# Nanobody designs against D,D-heptose 1,7-bisphosphate phosphatase

The target was D,D-heptose 1,7-bisphosphate phosphatase from Rhodanobacteraceae.

Target sequence: MTGRRALFLDKDGVINVDHVYVCTPERTDFISGIFGLCRAATAHGYLNVVVTNQAGIARGYYAERDFLSYMDWVRDEFRKHGAQLDAVYHCPHHPRHGIGEYLRDCECRKPKPGMVLAAQRELGVDLAGSLLLGDKPSDLEAGKAAGVGRCIEMRVVQNGGFARPCLDSAAVQDVFHLLANQTR

Starting nanobody, numbered sequentially: QVQLVESGGGSAQPGGSLRLSCAVSGSSFVIIRMGWFRQAPGKQRELVARINGLIGKINYADSVKGRFTISRDNGWNTVYLQSNSLKPEDSAVYYCNVQEARSEDDPPYDYWGQGTQVTVSS

Structure prediction before any mutation:
């Protein structure tokens, strides 16, 4: 397999603290360690690919355009920290709580694998050589269903309960190890 | 349990002003929307003004644009409605509304205040 490897990332709960329906800079608290993790992935030849459910669009709480503009800001913030996000995939649908065209039982909403498979088709990703990081069972299930080689549960640790949350250091070390050792 | 307490209602002359306030307490989750509705006798409750808590967008009913201004404090503990150039047709019971969600998987819940009467003399 000669395709590019990817580090697939959930957004809410991995990139930013899940404050529910986070789609503005003012409500964004980046999780400590995420920029460094993405820098390491890039340094080892991985694409950083976001795959996120955005049911707030389906419910009509914000427009898809609002989310896309917000992700442009997120990508700029990554660049300011010397990191990058190579692609962003989102699911704007919900099977029961969607408005108009967003009321759908789609193939892209996690735990279905549609967004990961889209990245494979569009970016030429080698899924078996790739990693997926998620904080929910649906993230891991989406990766497994798509054939991602390693699906890793990431936990966010409250630092004193009131400080900025950070990624679980043991899980981060495991990811660094996998990034360095996936050469065959 | 979100609690909403309206104040600032009362009587006004045509062309007058009133400032409505809504004190919000007990909110522990994300505010989706916050705003004001009104209901005149024999009519359905209608939106007056609303702030989207997620993106900050403000919407006004056409009947109040340019006359009414919605605002809130930084902590979302109070939402205000500055009602200028009042007309007799603005007479109604005004209700504060907060829509809150615990998670993306939970249905949102609407909280309503008891209402405050606004009466504009004819």
């Amino acid at each position: 397999m000669t395709g590019r490897r990817a580090l697939f990332l959930d957004k809410d709960g991995v990139i930013n603290v899940d404050h529910v329906y986070v789609c503005t800079p003012e409500r964004t608290d980046f999780i400590s360690g995420i920029f460094g993790l993405c820098r390491a992935a890039t340094a080892h030849g991985y694409l950083n690919v976001v795959v996120t459910n955005q049911a707030g669009i389906a419910r009509g709480y914000y427009a898809e355009r609002d989310f896309l503009s917000y992700m442009d800001w997120v990508r700029d913030e990554f660049r300011k920290h010397g990191a990058q996000l190579d692609a962003v995939y989102h699911c704007p649908h919900h099977p029961r709580h969607g408005i108009g065209e967003y009321l759908r039982d789609c193939e892209c909403r996690k735990p279905k694998p549609g967004m990961v498979l889209a990245a494979q088709r569009e970016l030429g990703v080698d899924l078996a050589g790739s990693l997926l990081l998620g904080d929910k069972p649906s993230d891991l299930e989406a990766g497994k269903a798509a054939g991602v080689g390693r699906c890793i549960e990431m936990r966010v640790v409250q630092n004193g309960g009131f400080a900025r949350p950070c990624l679980d250091s043991a899980a981060v070390q495991d990811v660094f190890h996998l990034l360095a050792n996936q050469t065959r | 349990q979100v609690q909403l307490v309206e104040s600032g209602g009362g009587s006004a002359q045509p062309g007058g002003s009133l400032r409505l306030s809504c004190a919000v307490s007990g909110s522990s989750f994300v505010i989706i929307r916050m705003g004001w509705f009104r209901q005149a006798p024999g009519k359905q409750r209608e939106l007056v003004a609303r702030i989207n808590g997620l993106i900050g967008k403000i919407n006004y009913a056409d009947s109040v644009k340019g006359r009414f201004t919605i605002s809130r404090d930084n902590g979302w503990n109070t939402v205000y409605l500055q009602s200028n150039s009042l007309k007799p047709e603005d007479s109604a019971v005004y209700y504060c509304n907060v829509q809150e969600a615990r998670s993306e998987d939970d249905p949102p819940y609407d909280y309503w205040g008891q209402g405050t009467q606004v009466t504009v003399s004819s």

All structures and binding effects described here were computed, and none was measured.

## V30T/E104T

The binder's Val30 (CDR1) rested on target Val20. Glu104 (CDR3) lay against target Tyr21, near Asp12, and its backbone hydrogen-bonded to target Arg59.

The changes were predicted to improve binding, and this design replaced the start as the incumbent, the best so far. Thr30 hydrogen-bonded to the target's His19 backbone and Arg27, while Thr104 kept only the Tyr21 contact. Binder Ala101 replaced Ile32 against Tyr21, and Arg33 settled on target Tyr61. Adding a hydroxyl and removing an acid near Asp12 could both have helped.

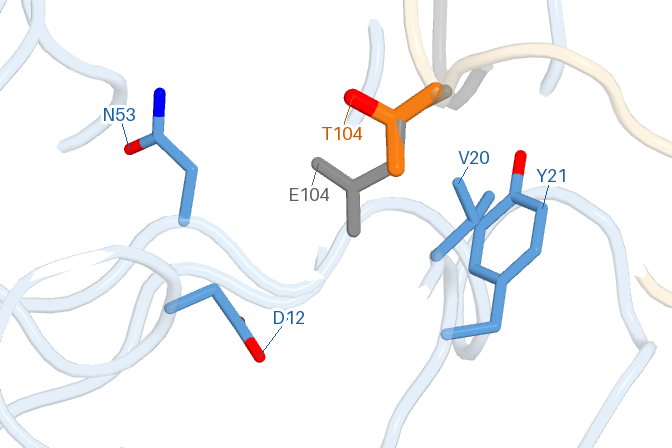
E104T, with the old side chain in gray, the new one in orange, and target Asp12, Val20, Tyr21 and Asn53 in blue. In every panel, a dashed line is a polar contact in that particular model; the text goes by what most predictions agree on, which may be fewer bonds.

## L54M/A101M

Binder Leu54 (CDR2) nestled among the target's loop residues Tyr21, Tyr61 and Tyr62, and Ala101 (CDR3) also touched Tyr21.

Predicted affinity fell sharply, and the incumbent stayed. The binder could not be placed reliably, so the cause was uncertain, although longer side chains may have crowded Tyr21.

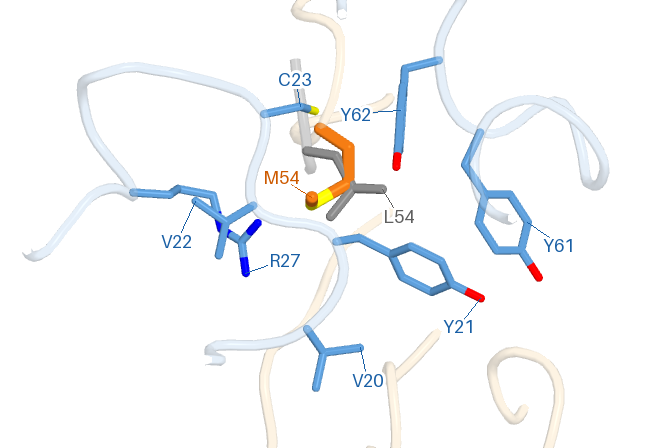
L54M laid onto the earlier design's pose, with target Tyr21, Tyr61, Tyr62 and nearby residues.

## G53H/D106A

In the binder, Gly53 (CDR2) grazed target Arg27, and Asp106 (CDR3) grazed the target's helical Arg59.

This pair was computed to be unfavorable and was dropped. Both contacts remained marginal. Binder Ile55 lost target Tyr62, though Asp105 gained a salt bridge to target Arg109. A side chain at 53 may have disturbed CDR2.

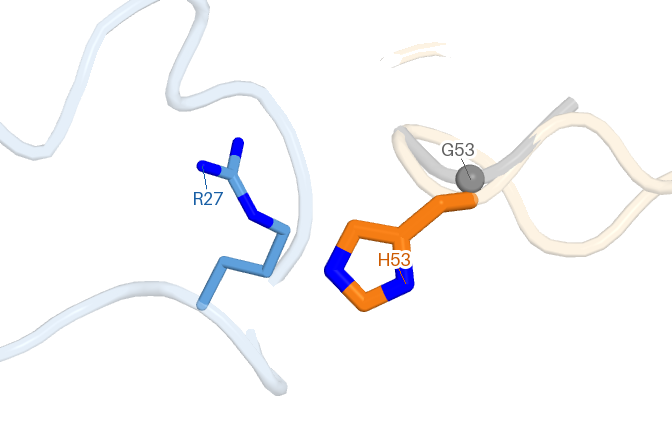
G53H beside target Arg27.

## R33M/G53S

The binder's Arg33 (CDR1) hydrogen-bonded to the backbone of target Gly60 and lay on Tyr61. Gly53 was at the fringe of target Arg27.

The changes were predicted to be deleterious, leaving the incumbent in place. Met33 held no lasting contact, Ser53 added little, and binder Ile55 left target Thr24. New CDR3 bonds to target Arg59 and Arg109 apparently did not offset these losses.

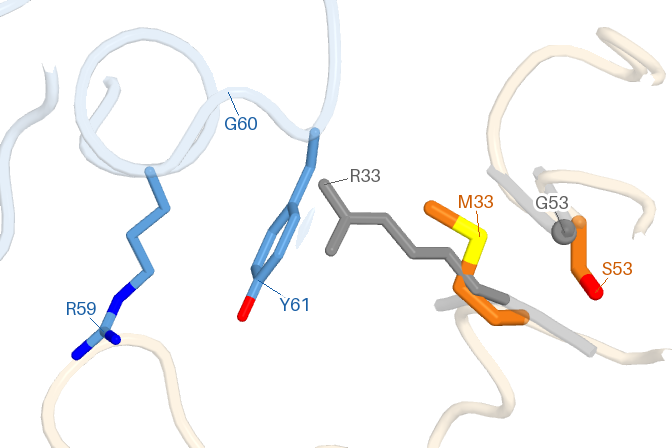
R33M/G53S with target Arg59, Gly60 and Tyr61.

## I55H/R102K

Binder Ile55 (CDR2) sat against target Thr24 and Tyr62, while Arg102 (CDR3) only brushed target Val20.

Predicted affinity rose, making this the incumbent. His55 kept the Tyr62 contact and hydrogen-bonded to the backbone of target Tyr61, whereas Lys102 remained peripheral. Histidine's ability to both pack and hydrogen-bond was the likelier explanation, though neither change was tested alone.

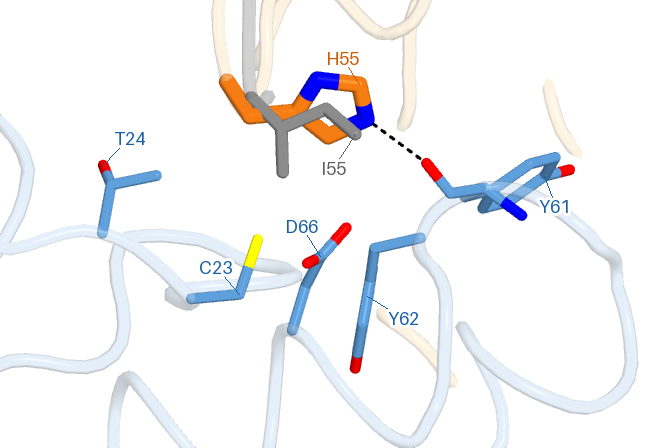
I55H with target Cys23, Thr24, Tyr61, Tyr62 and Asp66.

## H55V/D105Y

The binder's His55 engaged the target's Tyr61 backbone and Tyr62. Asp105 (CDR3) formed a salt bridge with target Lys136.

The pair was predicted to impair binding and was not kept. Val55 touched only target Thr24, and Tyr105 leaned on Lys136 without pairing its charge. Either exchange of a polar bond for simple packing could have been costly.

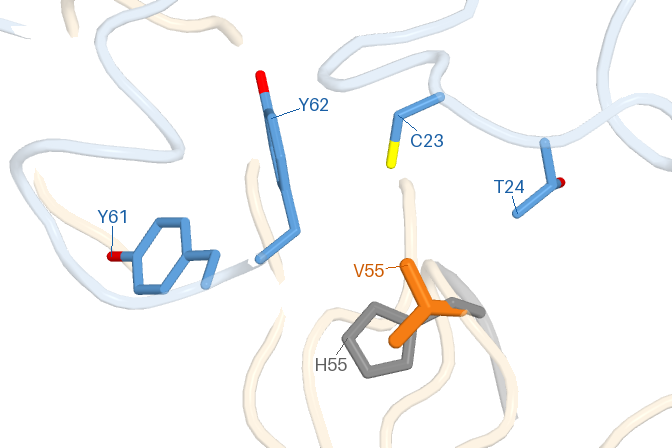
H55V with target Cys23, Thr24, Tyr61 and Tyr62.

## R33H/S103T

Binder Arg33 contacted target Gly60 and Tyr61, and Ser103 (CDR3) skimmed target Val20.

The design was predicted to be neutral, so the incumbent stood. His33 only grazed Tyr61, and Thr103 lightly touched target Val20 and Tyr21. The result suggested that the hydrogen bond to Gly60 was dispensable.

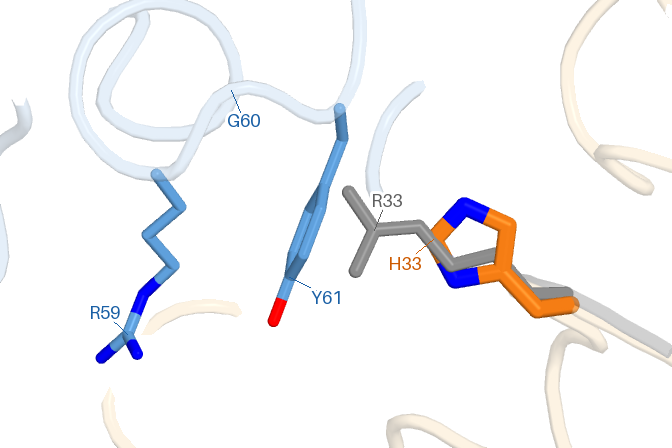
R33H with target Arg59, Gly60 and Tyr61.

## S103K/T104D

In the binder's CDR3, Ser103 lay at the edge of target Val20, and Thr104 rested on target Tyr21.

These changes were computed to be strongly unfavorable and were discarded. No dependable binding arrangement emerged. Asp104 may have restored the repulsion with target Asp12 implied by the original glutamate, but Lys103 could also have contributed.

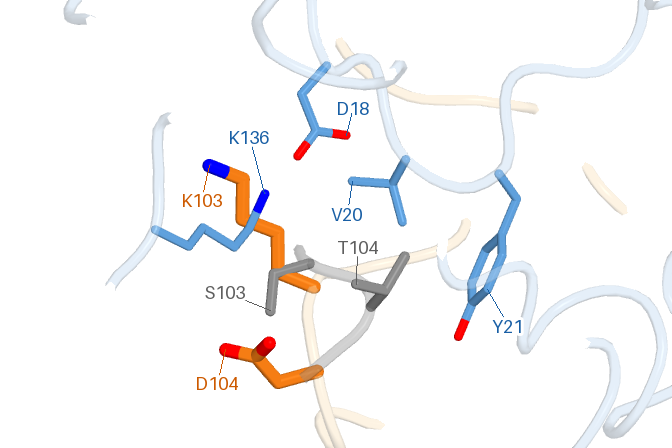
S103K/T104D with target Asp18, Val20, Tyr21 and Lys136.

## G53Q/L54Q

Binder Gly53 had slight contact with target Arg27. Leu54 packed among the target's tyrosines, and its backbone hydrogen-bonded to target Thr24.

Predicted affinity dropped steeply, and the incumbent was retained. Gln53 found no stable partner, and Gln54 lost Tyr21 and Thr24. Binder Arg33, Asn52 and His55 all lost their hydrogen bonds to the target's Gly60–Tyr61 backbone. A polar amide probably suited the aromatic patch poorly, loosening its surroundings.

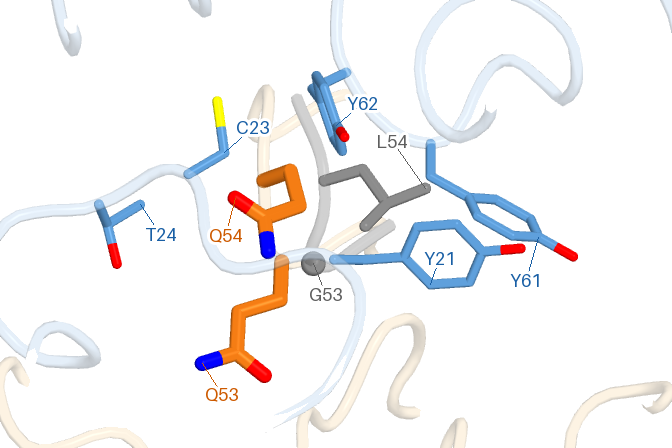
G53Q/L54Q, with the old binder laid onto the new pose, near target Tyr21, Cys23, Thr24, Tyr61 and Tyr62.

## L54I/P108A

The binder's Leu54 spanned target Tyr21, Tyr61 and Tyr62, while Pro108 (CDR3) brushed target Arg59 and Tyr61.

The changes were predicted to impair binding and were set aside. Ile54 no longer reached Tyr61, and Ala108 only grazed it. Binder Arg33 lost its packing on Tyr61, His55 its hydrogen bond there, and Ala101 its contact with Tyr21. Shape may have mattered at 54 as well as hydrophobicity, although removing proline could also have loosened CDR3.

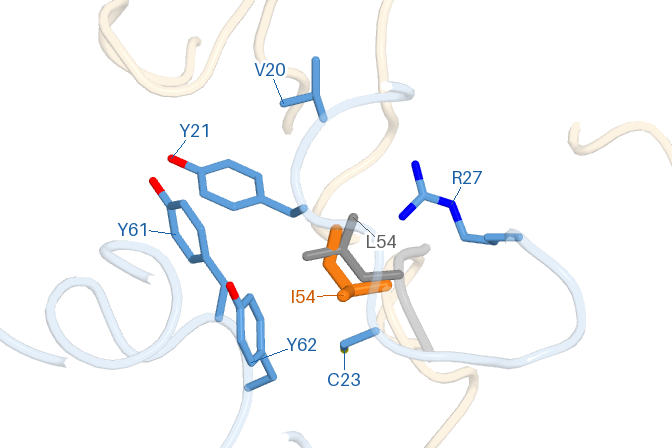
L54I with target Tyr21, Tyr61, Tyr62 and nearby residues.

## G53V/S103T

Binder Gly53 and Ser103 made glancing contacts with target Arg27 and Val20, respectively.

The pair was predicted to be highly deleterious, and the incumbent remained. Both positions stayed peripheral, but binder Leu54 lost target Tyr62 and Ala101 lost target Tyr21. Because S103T had appeared in a neutral design, suspicion fell on Val53, whose branched side chain may have distorted CDR2.

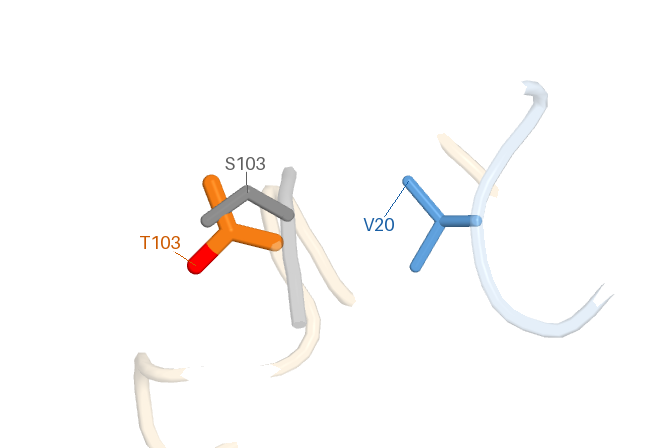
S103T beside target Val20.

## I32P/R33I

In the binder's CDR1, Ile32 and Arg33 both lay on target Tyr61, and Arg33 also bonded to the target's Gly60 backbone.

Predicted affinity fell greatly, so neither change was kept. Pro32 touched target Tyr21 and Tyr61, while Ile33 scarcely reached Tyr61. Several polar contacts appeared elsewhere, so the contacts did not readily explain the size of the loss. Proline may have strained the loop.

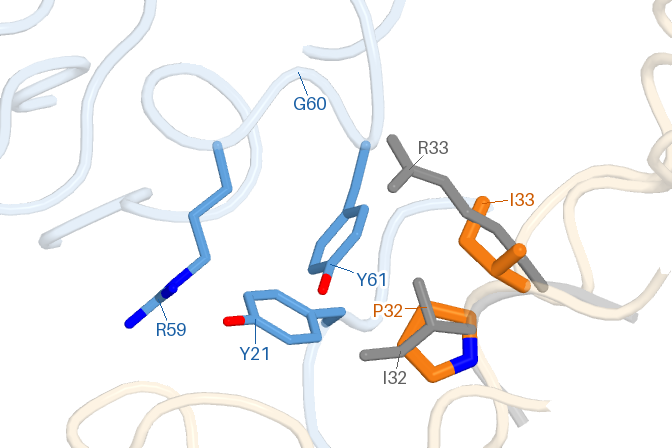
I32P/R33I with target Tyr21, Arg59, Gly60 and Tyr61.

## T30P/D105N

Binder Thr30 hydrogen-bonded to the backbone of target His19, and Asp105 paired with target Lys136.

The design was computed to be very unfavorable and was dropped. Its position on the target could not be established. Proline lacks a hydrogen-bond donor and asparagine lacks a charge, so both interactions may have been compromised.

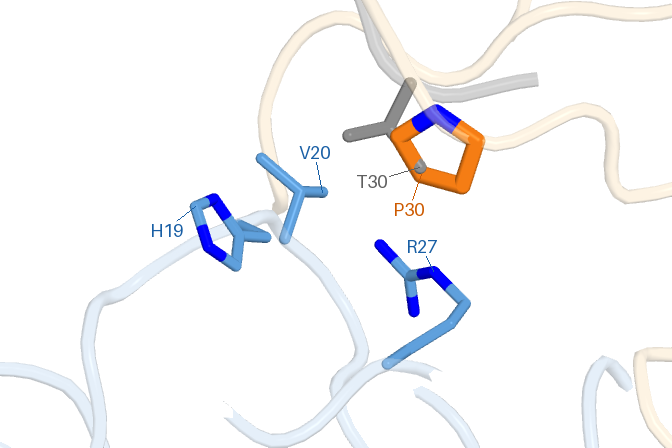
T30P with target His19, Val20 and Arg27.

## R33Y/D110S

The binder's Arg33 engaged the target's Gly60 backbone and Tyr61 ring. Asp110 (CDR3) had no persistent contact with the target.

These changes were predicted to be beneficial, and the design became the incumbent. Tyr33 lay against Tyr61 without the Gly60 bond, and Ser110 stayed off the interface. Ring-to-ring packing plausibly served better than arginine, though an indirect effect of Ser110 could not be excluded.

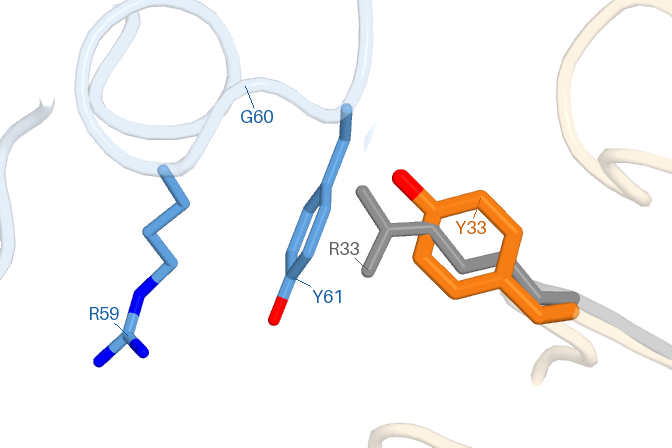
R33Y with target Arg59, Gly60 and Tyr61.

## L54M/T104W

Binder Leu54 occupied the target's tyrosine patch, and Thr104 touched its Tyr21.

The pair was predicted to impair binding severely, and the incumbent held. Met54 kept the tyrosine contacts, while Trp104 spread across target Asp12, Asp18, Val20 and Tyr21, hydrogen-bonding to Asp18 and Tyr21. The binder shifted and gained CDR1 contacts, but Tyr33 lost its packing on target Tyr61, His55 its bond there, and Lys57 its salt bridge to target Asp66. The bulky indole may have levered the binder away from more valuable interactions.

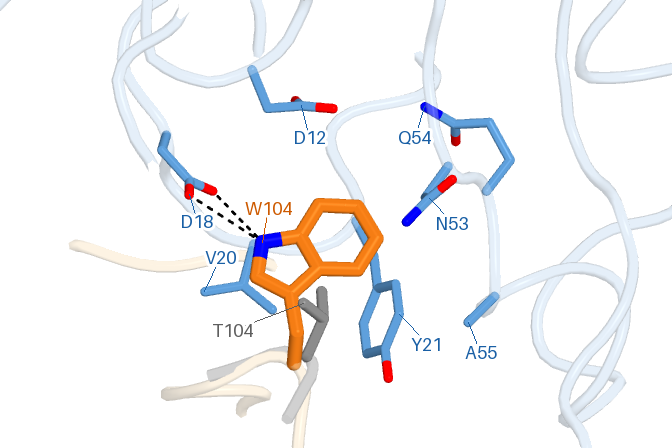
T104W with target Asp12, Asp18, Val20, Tyr21 and nearby residues.

## T30S/L54Q

The binder's Thr30 bonded to the target's His19 backbone, and Leu54 contacted target Tyr21, Tyr61 and Tyr62.

A large fall in affinity was predicted, and both changes were discarded. Ser30 hydrogen-bonded instead to the target's Val20 backbone and Arg27, and Gln54 retained only Tyr61. The same binder Tyr33, His55 and Lys57 interactions vanished as in the preceding design. As with G53Q/L54Q, glutamine seemed unable to replace leucine's nonpolar packing.

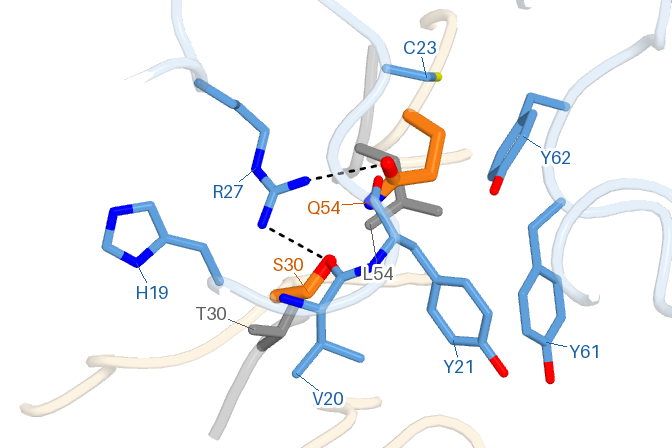
T30S/L54Q with target His19, Val20, Tyr21, Cys23, Arg27, Tyr61 and Tyr62.

## G53R/S103V

Binder Gly53 bordered target Arg27, and Ser103 lightly touched target Val20 and Tyr21.

The changes were predicted to be strongly deleterious and were not adopted. Arg53 brought a positive charge close to Arg27, while Val103 only brushed Tyr21. Repulsion probably added to a broader intolerance of side chains at 53, since uncharged replacements had also appeared only in designs that fared worse.

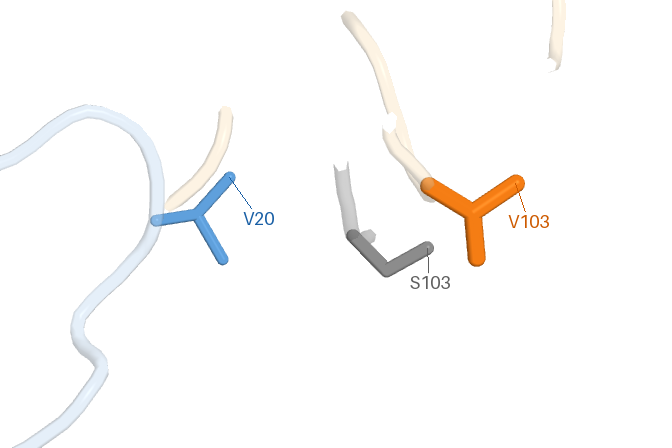
S103V beside target Val20.

## Final design

The best design carried V30T/R33Y/I55H/R102K/E104T/D110S. Its predicted binding was far better than that of the start, and its interface was modelled with confidence.

Final sequence: QVQLVESGGGSAQPGGSLRLSCAVSGSSFTIIYMGWFRQAPGKQRELVARINGLHGKINYADSVKGRFTISRDNGWNTVYLQSNSLKPEDSAVYYCNVQEAKSTDDPPYSYWGQGTQVTVSS

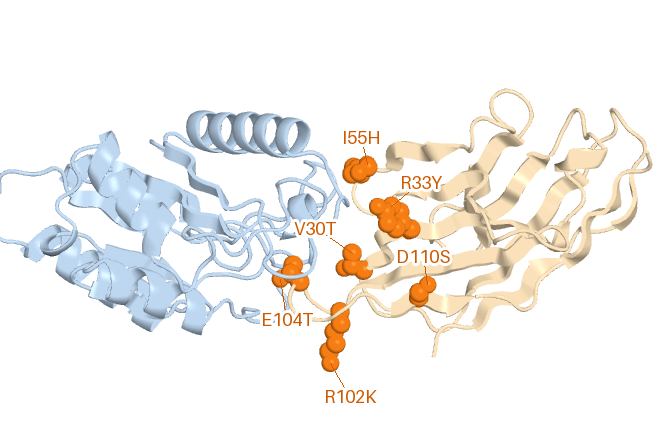
The final complex, with the target in pale blue, the binder in pale orange and side chains that differ from the start as orange spheres.

## What the predictions favored

The interface centered on the target's loop residues Tyr21, Tyr61 and Tyr62. The predictions favored a binder with leucine at 54 among these rings, Ile32 and an aromatic Tyr33 against Tyr61, and compact, uncharged Ala101 and Thr104 against Tyr21. Polar binder residues surrounded this core: Thr30 bonded to the target's His19 backbone, Asn52 and His55 bonded to its Tyr61 backbone, and Lys57 paired with its helical Asp66.

Because changes came in pairs, individual preferences remained inferences. The predictions argued against replacing binder Gly53 or Leu54, placing an acid or a bulky ring at 104, introducing proline at 30 or 32, and giving up the hydrogen bond at 55. Extra peripheral contacts generally did not compensate for loosening the hold on the target's tyrosines.